# Substitutions in a minibinder against a bacterial KilA-N domain-containing protein

The target is a KilA-N domain-containing protein from bacteria.

Target sequence: MPNSVMIVQGVEVKVTARDGEDYISLTDMCKAFGDSDQLIKSWLQNKNTIEFLQVWEELNNPNFNLVELHQIKNNIGLNRFVMSVKKWTATGAIGLVAKAGRYGSGTYAHKDIALEFGSWLSPEFKLYQTVP

Starting binder sequence: SLTAFERLSKAMEDDLIRLGRSRGGITIEGLERIRRKYAKSPEMRLQAAKLQRMINILEEGGNSSQEYKRKLVFAMRLALRRDLRRARRRAAAA

Predicted structure:
């Protein structure tokens, strides 16, 4: 169950707490822009996205498994695999979470990562999230 | 102390912002200069180590555009803010 809702460009976006940090539904953020599965998949294929996510995990997650990440990158480099939320989380990443179930399902991201995702979706979104 | 950590964390973020606005842009040398400055302070050892990790990622990458470097520096700034929030929560709970 989501703990709260925020309004982003007129859309209700579910927010949940994990370890005292806000996690934002990327699935909900996509509602104004298109199909969430397709948009999140496209975002994850971007090299700059993966590098940002890696830096975020290395800065914030002492349990992030770099060996597993390098294996996944090698397989993608052979054009035999596609990055997915499931593969990303296999590294021990905590910045992206897949939630299942009838209520509050979808892909959630730590608020720092959701900010990057929003900027990727729309430059106008970045203006609302810019820190003073 | 929390007060020292707050002051140094703000100073480090200001230095990162200044580097991002510099005429030469974000360079490995500029990031390393910032890292060395804050590595001298025991309160900032974790943050300096995190910056070293970011520098290592940039050095291992083949092509690093200024846009990519700005994203990584922004991630470092957010990590600094997170570390400060955690320190404040720990102090408030004590």
């Amino acid at each position: 169950m989501p703990n709260s809702v925020m309004i982003v460009q007129g859309v209700e976006v579910k927010v949940t707490a994990r370890d005292g940090e806000d996690y934002i539904s990327l699935t909900d953020m996509c509602k104004a822009f298109g199909d969430s599965d397709q948009l999140i998949k496209s975002w994850l294929q971007n090299k700059n996205t993966i590098e940002f996510l890696q830096v975020w995990e290395e800065l914030n997650n002492p349990n992030f498994n770099l060996v597993e990440l390098h294996q996944i990158k090698n397989n993608i480099g052979l054009n035999r695999f596609v990055m997915s939320v499931k593969k990303w989380t296999a590294t021990g990443a905590i910045g992206l979470v897949a939630k299942a179930g009838r209520y509050g399902s979808g892909t959630y991201a730590h608020k720092d990562i959701a900010l990057e995702f929003g900027s990727w979706l729309s430059p106008e979104f970045k203006l609302y999230q810019t820190v003073p | 102390s929390l007060t020292a950590f707050e002051r140094l964390s703000k100073a480090m973020e200001d230095d990162l912002i200044r580097l991002g606005r510099s005429r030469g842009g974000i360079t490995i040398e500029g990031l390393e200069r910032i890292r060395r400055k804050y590595a001298k302070s025991p309160e900032m050892r974790l943050q300096a180590a995190k910056l070293q990790r970011m520098i290592n990622i940039l050095e291992e990458g083949g092509n690093s555009s200024q846009e990519y470097k700005r994203k990584l520096v922004f991630a470092m700034r957010l990590a600094l803010r997170r570390d400060l929030r955690r320190a404040r929560r720990r102090a408030a709970a004590a």

All structures and binding changes described here are computed predictions, not laboratory measurements.

## Arg82→His

The Arg82→His mutant is predicted to lose affinity relative to the starting design, which remains the baseline. Arg82, in binder helix 4, forms salt bridges with target Glu21 and Asp112, hydrogen-bonds to target Asn60 and His110, and rests against the latter. The mutant cannot be placed reliably on the target, probably because histidine is shorter and mostly uncharged.

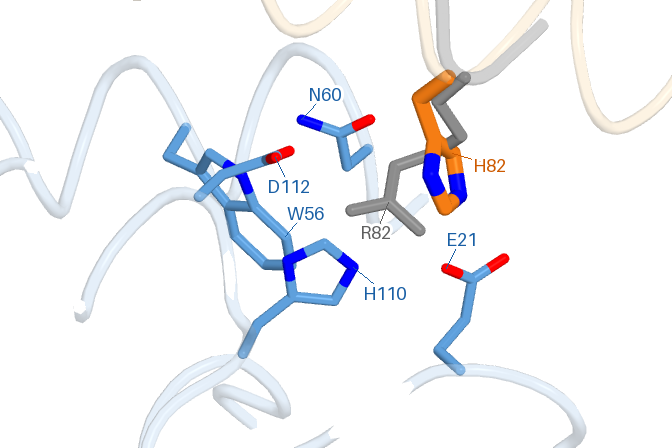
Arg82→His, with the old side chain in gray, the new one in orange, and target Glu21, Trp56, Asn60, His110 and Asp112 in blue. Here and below, any dashes link polar atoms that lie close in one sampled model; the text follows the consensus of the predictions, so the two can differ.

## Arg53→Tyr

Arg53→Tyr is expected to render the binder less potent at binding the target. Arg53, in binder helix 3, pairs with the carboxylate of target Glu58. A neutral tyrosine cannot supply that salt bridge, which may explain why no dependable binding mode emerges.

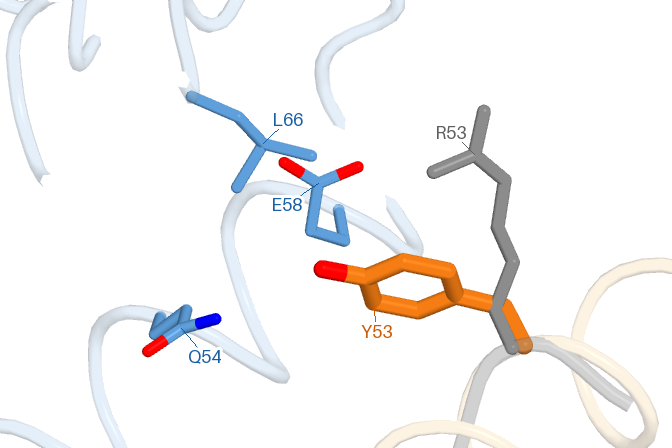
Arg53→Tyr beside target Gln54, Glu58 and Leu66.

## Arg82→Ser

Compared with the baseline, Arg82→Ser produces looser predicted binding. The arrangement of the complex again becomes uncertain. Serine can form hydrogen bonds but, like histidine, presumably lacks the reach and charge to link target Glu21 and Asp112.

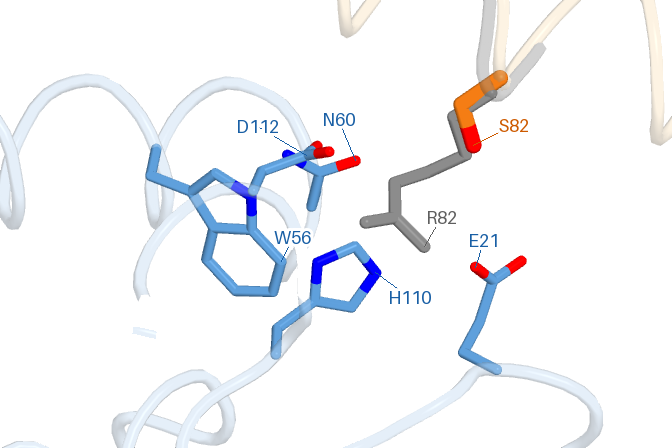
Arg82→Ser with target Glu21, Asn60, His110 and Asp112.

## Phe74→Leu

Engineered into the baseline, Phe74→Leu greatly tightens modelled binding and is carried forward. Neither side chain at this helix 4 position makes a persistent target contact, and binder Tyr68 stops packing against target Glu51, so the contacts do not explain the gain. Leucine may fit the binder's own fold better.

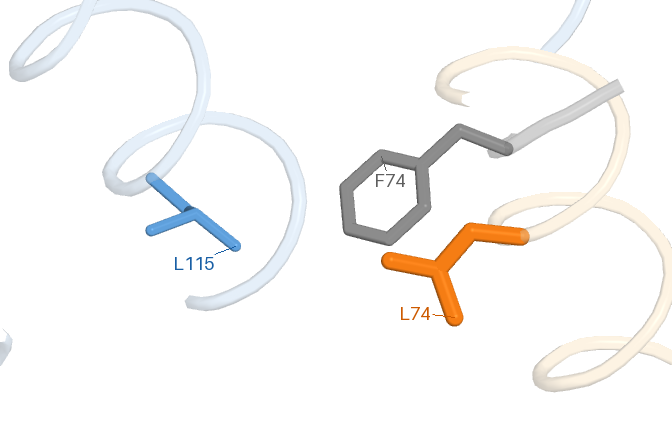
Phe74→Leu with target Leu115.

## Met76→Leu

The Met76→Leu mutant is expected to bind less avidly than the new baseline, so methionine stays. Both residues lie against target Leu59 from binder helix 4, leaving no change of partner to account for the loss. The flexible, unbranched methionine may simply adapt better to this surface.

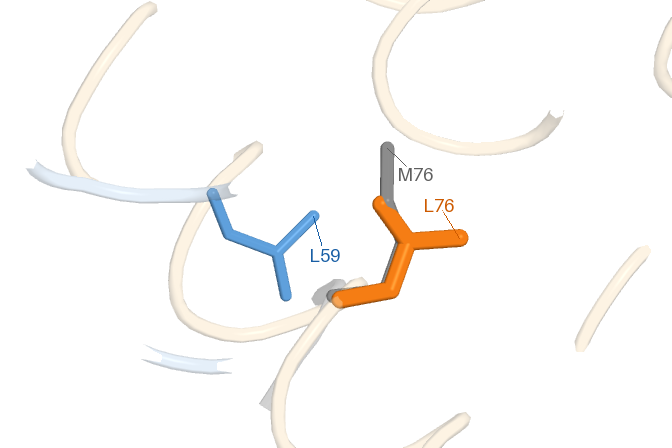
Met76→Leu next to target Leu59.

## Leu72→Tyr

The Leu72→Tyr mutant is predicted to gain affinity and becomes the baseline. In binder helix 4, Leu72 contacts target Phe52 and Val55. Tyrosine keeps both contacts, and also packs against and hydrogen-bonds to target Glu51, suggesting that a larger ring suits this hydrophobic patch with its polar rim.

Elsewhere, binder Ile57 gains contact with target Glu58, and binder Lys71 with target Phe52. Binder Tyr68 loses its hydrogen bond to target Glu51, and binder Ala79 its contact with target Leu59.

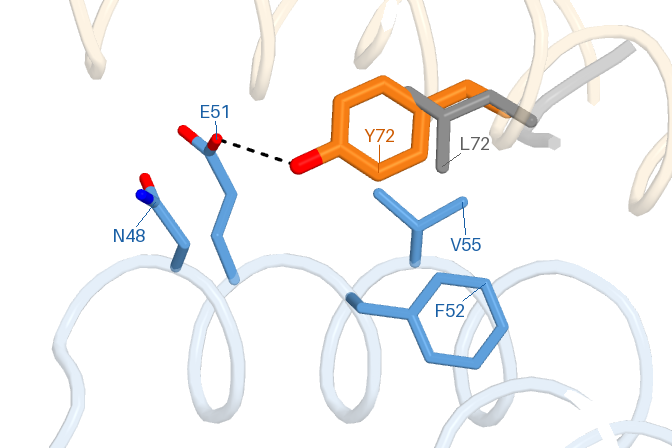
Leu72→Tyr among target Asn48, Glu51, Phe52 and Val55.

## Arg86→Ala

Arg86→Ala leaves the binder's predicted potency about the same and is not retained. Arg86, in binder helix 4, only grazes target Glu21, and alanine has no lasting target contact. A hydrogen bond from binder Arg81 to the backbone of target Pro132 also disappears, apparently at little cost.

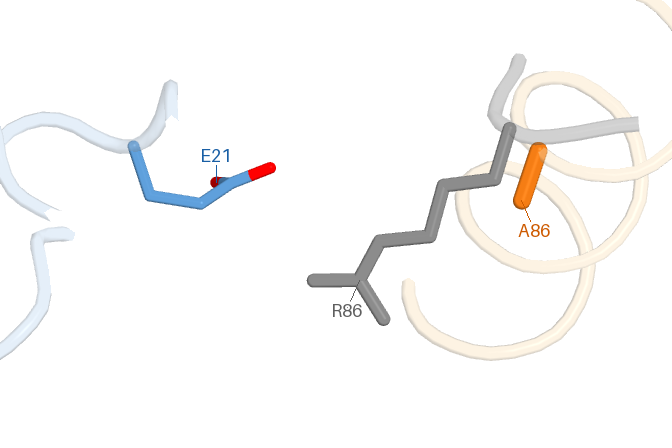
Arg86→Ala near target Glu21.

## Tyr72→Arg

Relative to the baseline, Tyr72→Arg produces far looser computed binding. The ring that covers target Glu51, Phe52 and Val55 is removed, and no well-defined complex results. Although arginine could in principle pair with the glutamate, its charge probably suits the two hydrophobic residues poorly.

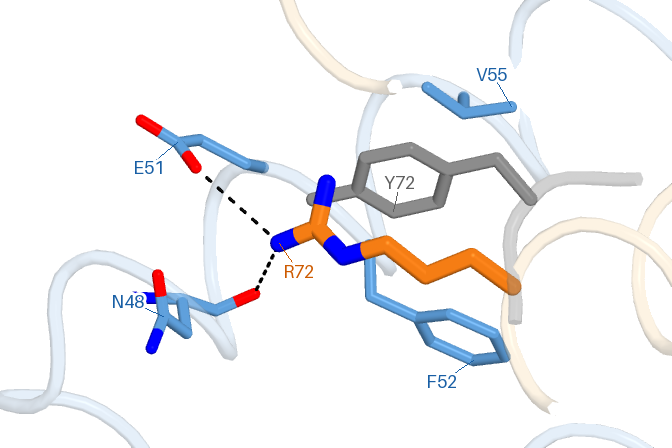
Tyr72→Arg with target Asn48, Glu51, Phe52 and Val55.

## Arg82→His in the Leu72→Tyr + Phe74→Leu background

Introduced into this baseline, Arg82→His greatly loosens predicted binding. Here binder Arg82 lies against target Glu21, hydrogen-bonds to target Asn60 and forms a salt bridge with target Asp112. With histidine the docking is once more unreliable, so the improvements elsewhere do not appear to make this arginine dispensable.

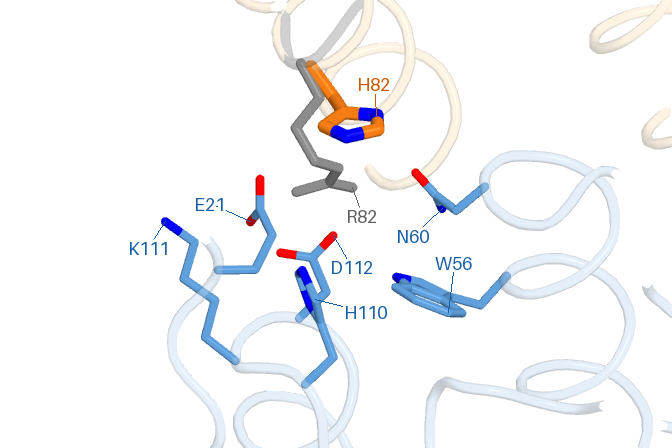
Arg82→His, laid onto the baseline's pose, with target Glu21, Asn60, His110 and Asp112.

## Arg77→Val

The Arg77→Val mutant is expected to bind far less avidly than the baseline. Arg77, in binder helix 4, rests on target Val131, whereas the mutant has no trustworthy placement. That contact alone hardly explains so large a loss, and the low helix propensity of β-branched valine may contribute.

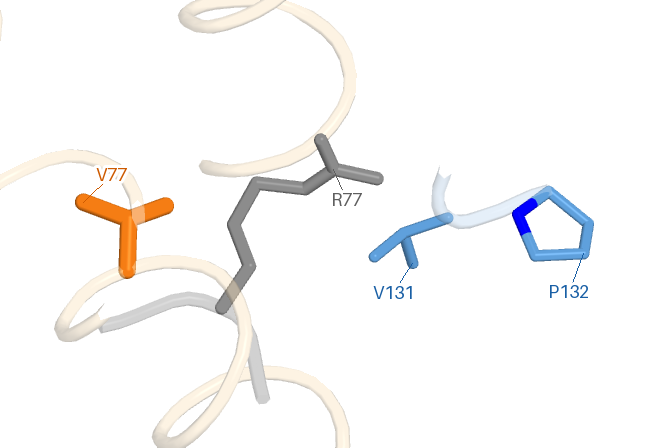
Arg77→Val, superimposed on the baseline's pose, with target Val131 and Pro132.

## Ala75→Leu

The Ala75→Leu mutant is predicted to gain affinity and is adopted as the baseline. Ala75, in binder helix 4, only brushes target Leu59. Leucine reaches target Phe52, Val55, Trp56 and Asp112, and so appears to fill a largely hydrophobic space that a methyl group leaves open.

Binder Ala79 also regains target Leu59, and binder Arg85 no longer sits close to the like charge of target Lys111. In exchange, binder Leu78 loses its packing against target Asp112, and binder Arg81 its hydrogen bond to the backbone of target Pro132.

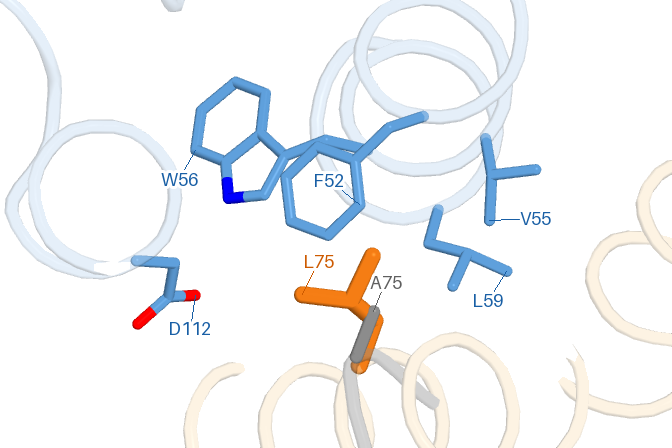
Ala75→Leu among target Phe52, Val55, Trp56, Leu59 and Asp112.

## Lys71→Asn

Lys71→Asn is predicted to render the binder far less potent at binding the target. From binder helix 4, Lys71 lies against target Phe52 and Glu116 and forms a salt bridge with the glutamate. Asparagine holds no stable contact, suggesting that the site needs lysine's long aliphatic stem, its charge, or both.

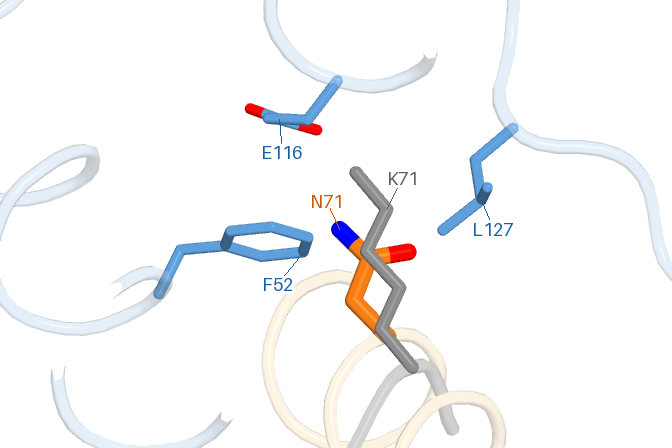
Lys71→Asn with target Phe52, Glu116 and Leu127.

## Tyr68→Val

Compared with the baseline, Tyr68→Val produces roughly equivalent modelled binding and is not kept. Tyr68, in binder helix 4, contacts target Asn48, while valine merely skims target Glu51. Packing is also lost between binder Met54 and target Val55, and between binder Lys71 and target Phe52. Neither these contacts nor the ring seem essential.

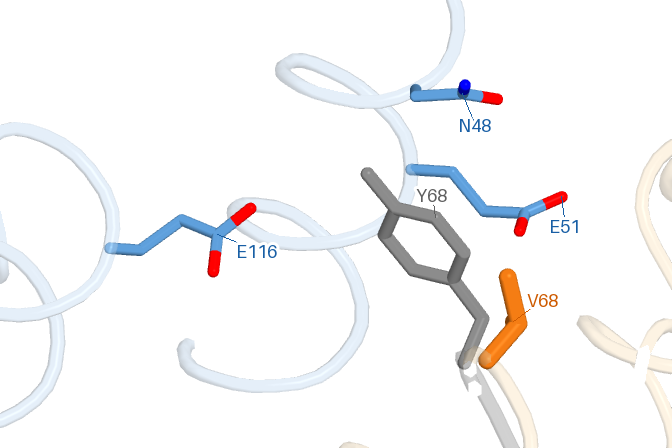
Tyr68→Val near target Asn48, Glu51 and Glu116.

## Ile26→Tyr

Built into the baseline, Ile26→Tyr essentially preserves predicted binding and is not carried forward. The position lies in a binder loop, where neither residue engages the target. Binder Tyr68 gains a hydrogen bond to target Asn48, while binder Met54 parts from target Val55 and Leu59, and binder Lys71 from target Phe52, with no evident net effect.

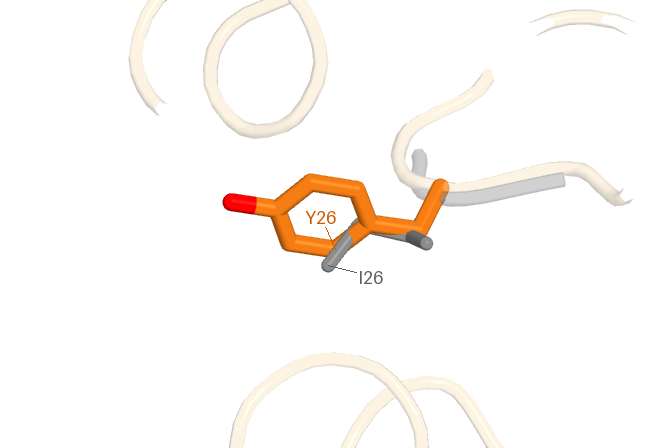
Ile26→Tyr, with no target residue near enough to be drawn.

## Ile57→Lys

The Ile57→Lys mutant is expected to bind less avidly than the baseline. Ile57, in binder helix 3, nestles against target Glu51, Gln54, Val55 and Glu58. Lysine gains a salt bridge to target Glu51 and a hydrogen bond to target Gln54, but packs only against the latter and approaches the like charge of binder Lys73.

Binder Arg53 also loses packing with target Glu58, as does binder Met54 with target Val55 and Leu59, while binder Tyr68 gains a hydrogen bond to target Asn48. Lost packing and charge repulsion probably outweigh the new polar bonds.

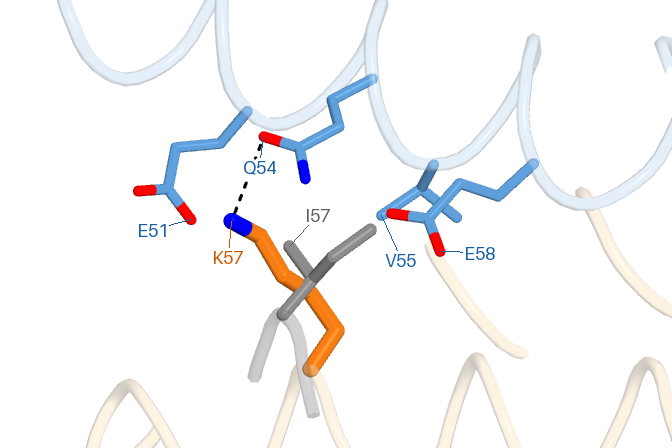
Ile57→Lys among target Glu51, Gln54, Val55 and Glu58.

## Leu78→Phe

The Leu78→Phe mutant is predicted to keep about the affinity of the baseline, which stays unchanged. Leu78, in binder helix 4, makes only marginal contact with target Asp112, whereas phenylalanine packs against it. A nonpolar ring beside a carboxylate presumably offers little benefit.

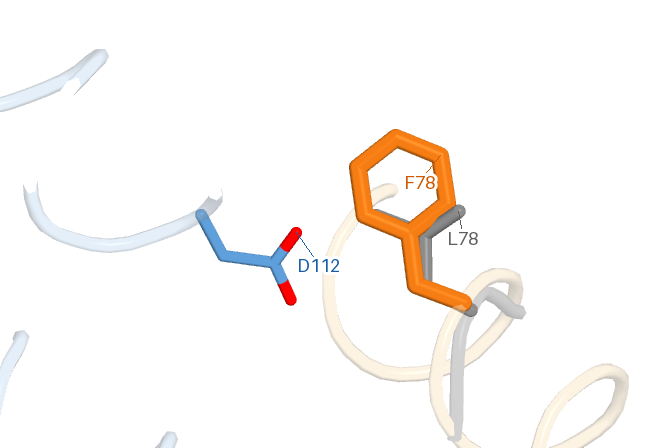
Leu78→Phe beside target Asp112.

## Tyr72→Phe

Tyr72→Phe renders the binder neither clearly more nor less potent in predicted binding, and tyrosine is kept. Phenylalanine still covers target Glu51, Phe52 and Val55 but cannot hydrogen-bond to the glutamate. Binder Met54 loses contact with target Leu59, and binder Leu75 with target Asp112. The ring seems to matter more than the hydroxyl, although binder Tyr68 may compensate by packing against and hydrogen-bonding to target Glu51.

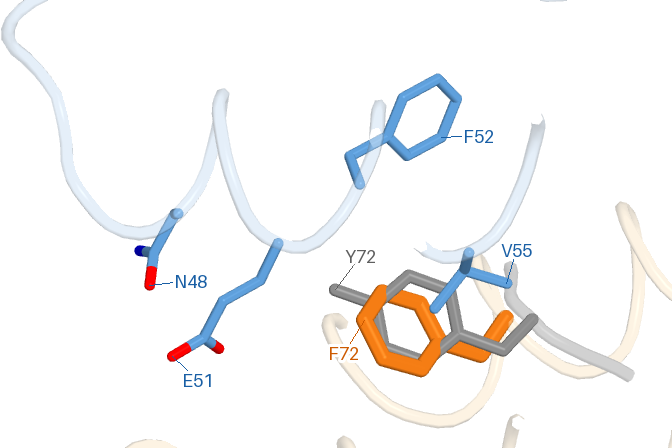
Tyr72→Phe with target Asn48, Glu51, Phe52 and Val55.

## Leu72→Tyr + Phe74→Leu + Ala75→Leu

The best design of the series combines these three substitutions. It is predicted to bind far better than the starting design, with a confidently modelled interface.

Final binder sequence: SLTAFERLSKAMEDDLIRLGRSRGGITIEGLERIRRKYAKSPEMRLQAAKLQRMINILEEGGNSSQEYKRKYVLLMRLALRRDLRRARRRAAAA

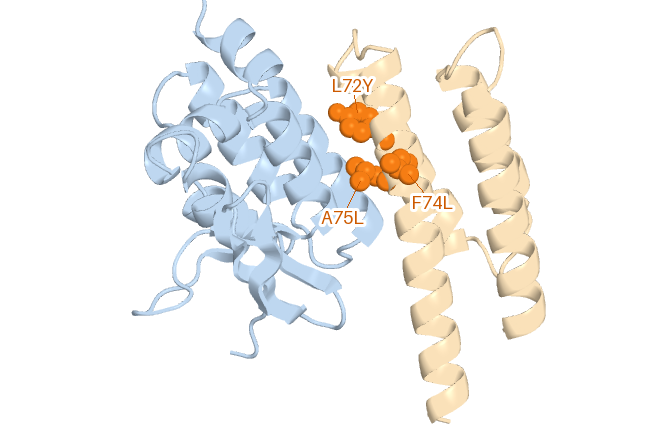
The final complex, with the target in pale blue, the binder in pale orange, and the side chains from Leu72→Tyr + Phe74→Leu + Ala75→Leu as orange spheres.

The predictions favor a binder whose helices 3 and 4 cover the hydrophobic patch of target Phe52, Val55, Trp56 and Leu59. On the binder, this means an aromatic ring at 72, leucine at 75, methionine at 76 and isoleucine at 57. Leucine is also strongly preferred to phenylalanine at 74, despite lacking a steady target contact. Around the patch, long cationic side chains meet the target's carboxylates: binder Arg53 with target Glu58, binder Lys71 with target Glu116, and binder Arg82 with target Glu21 and Asp112.

The predictions disfavor neutral replacements for those three residues, positive charge at binder positions 57 and 72, leucine at 76 and valine at 77. Binder positions 26, 68, 78 and 86 tolerate the substitutions tried but show no clear gain from them.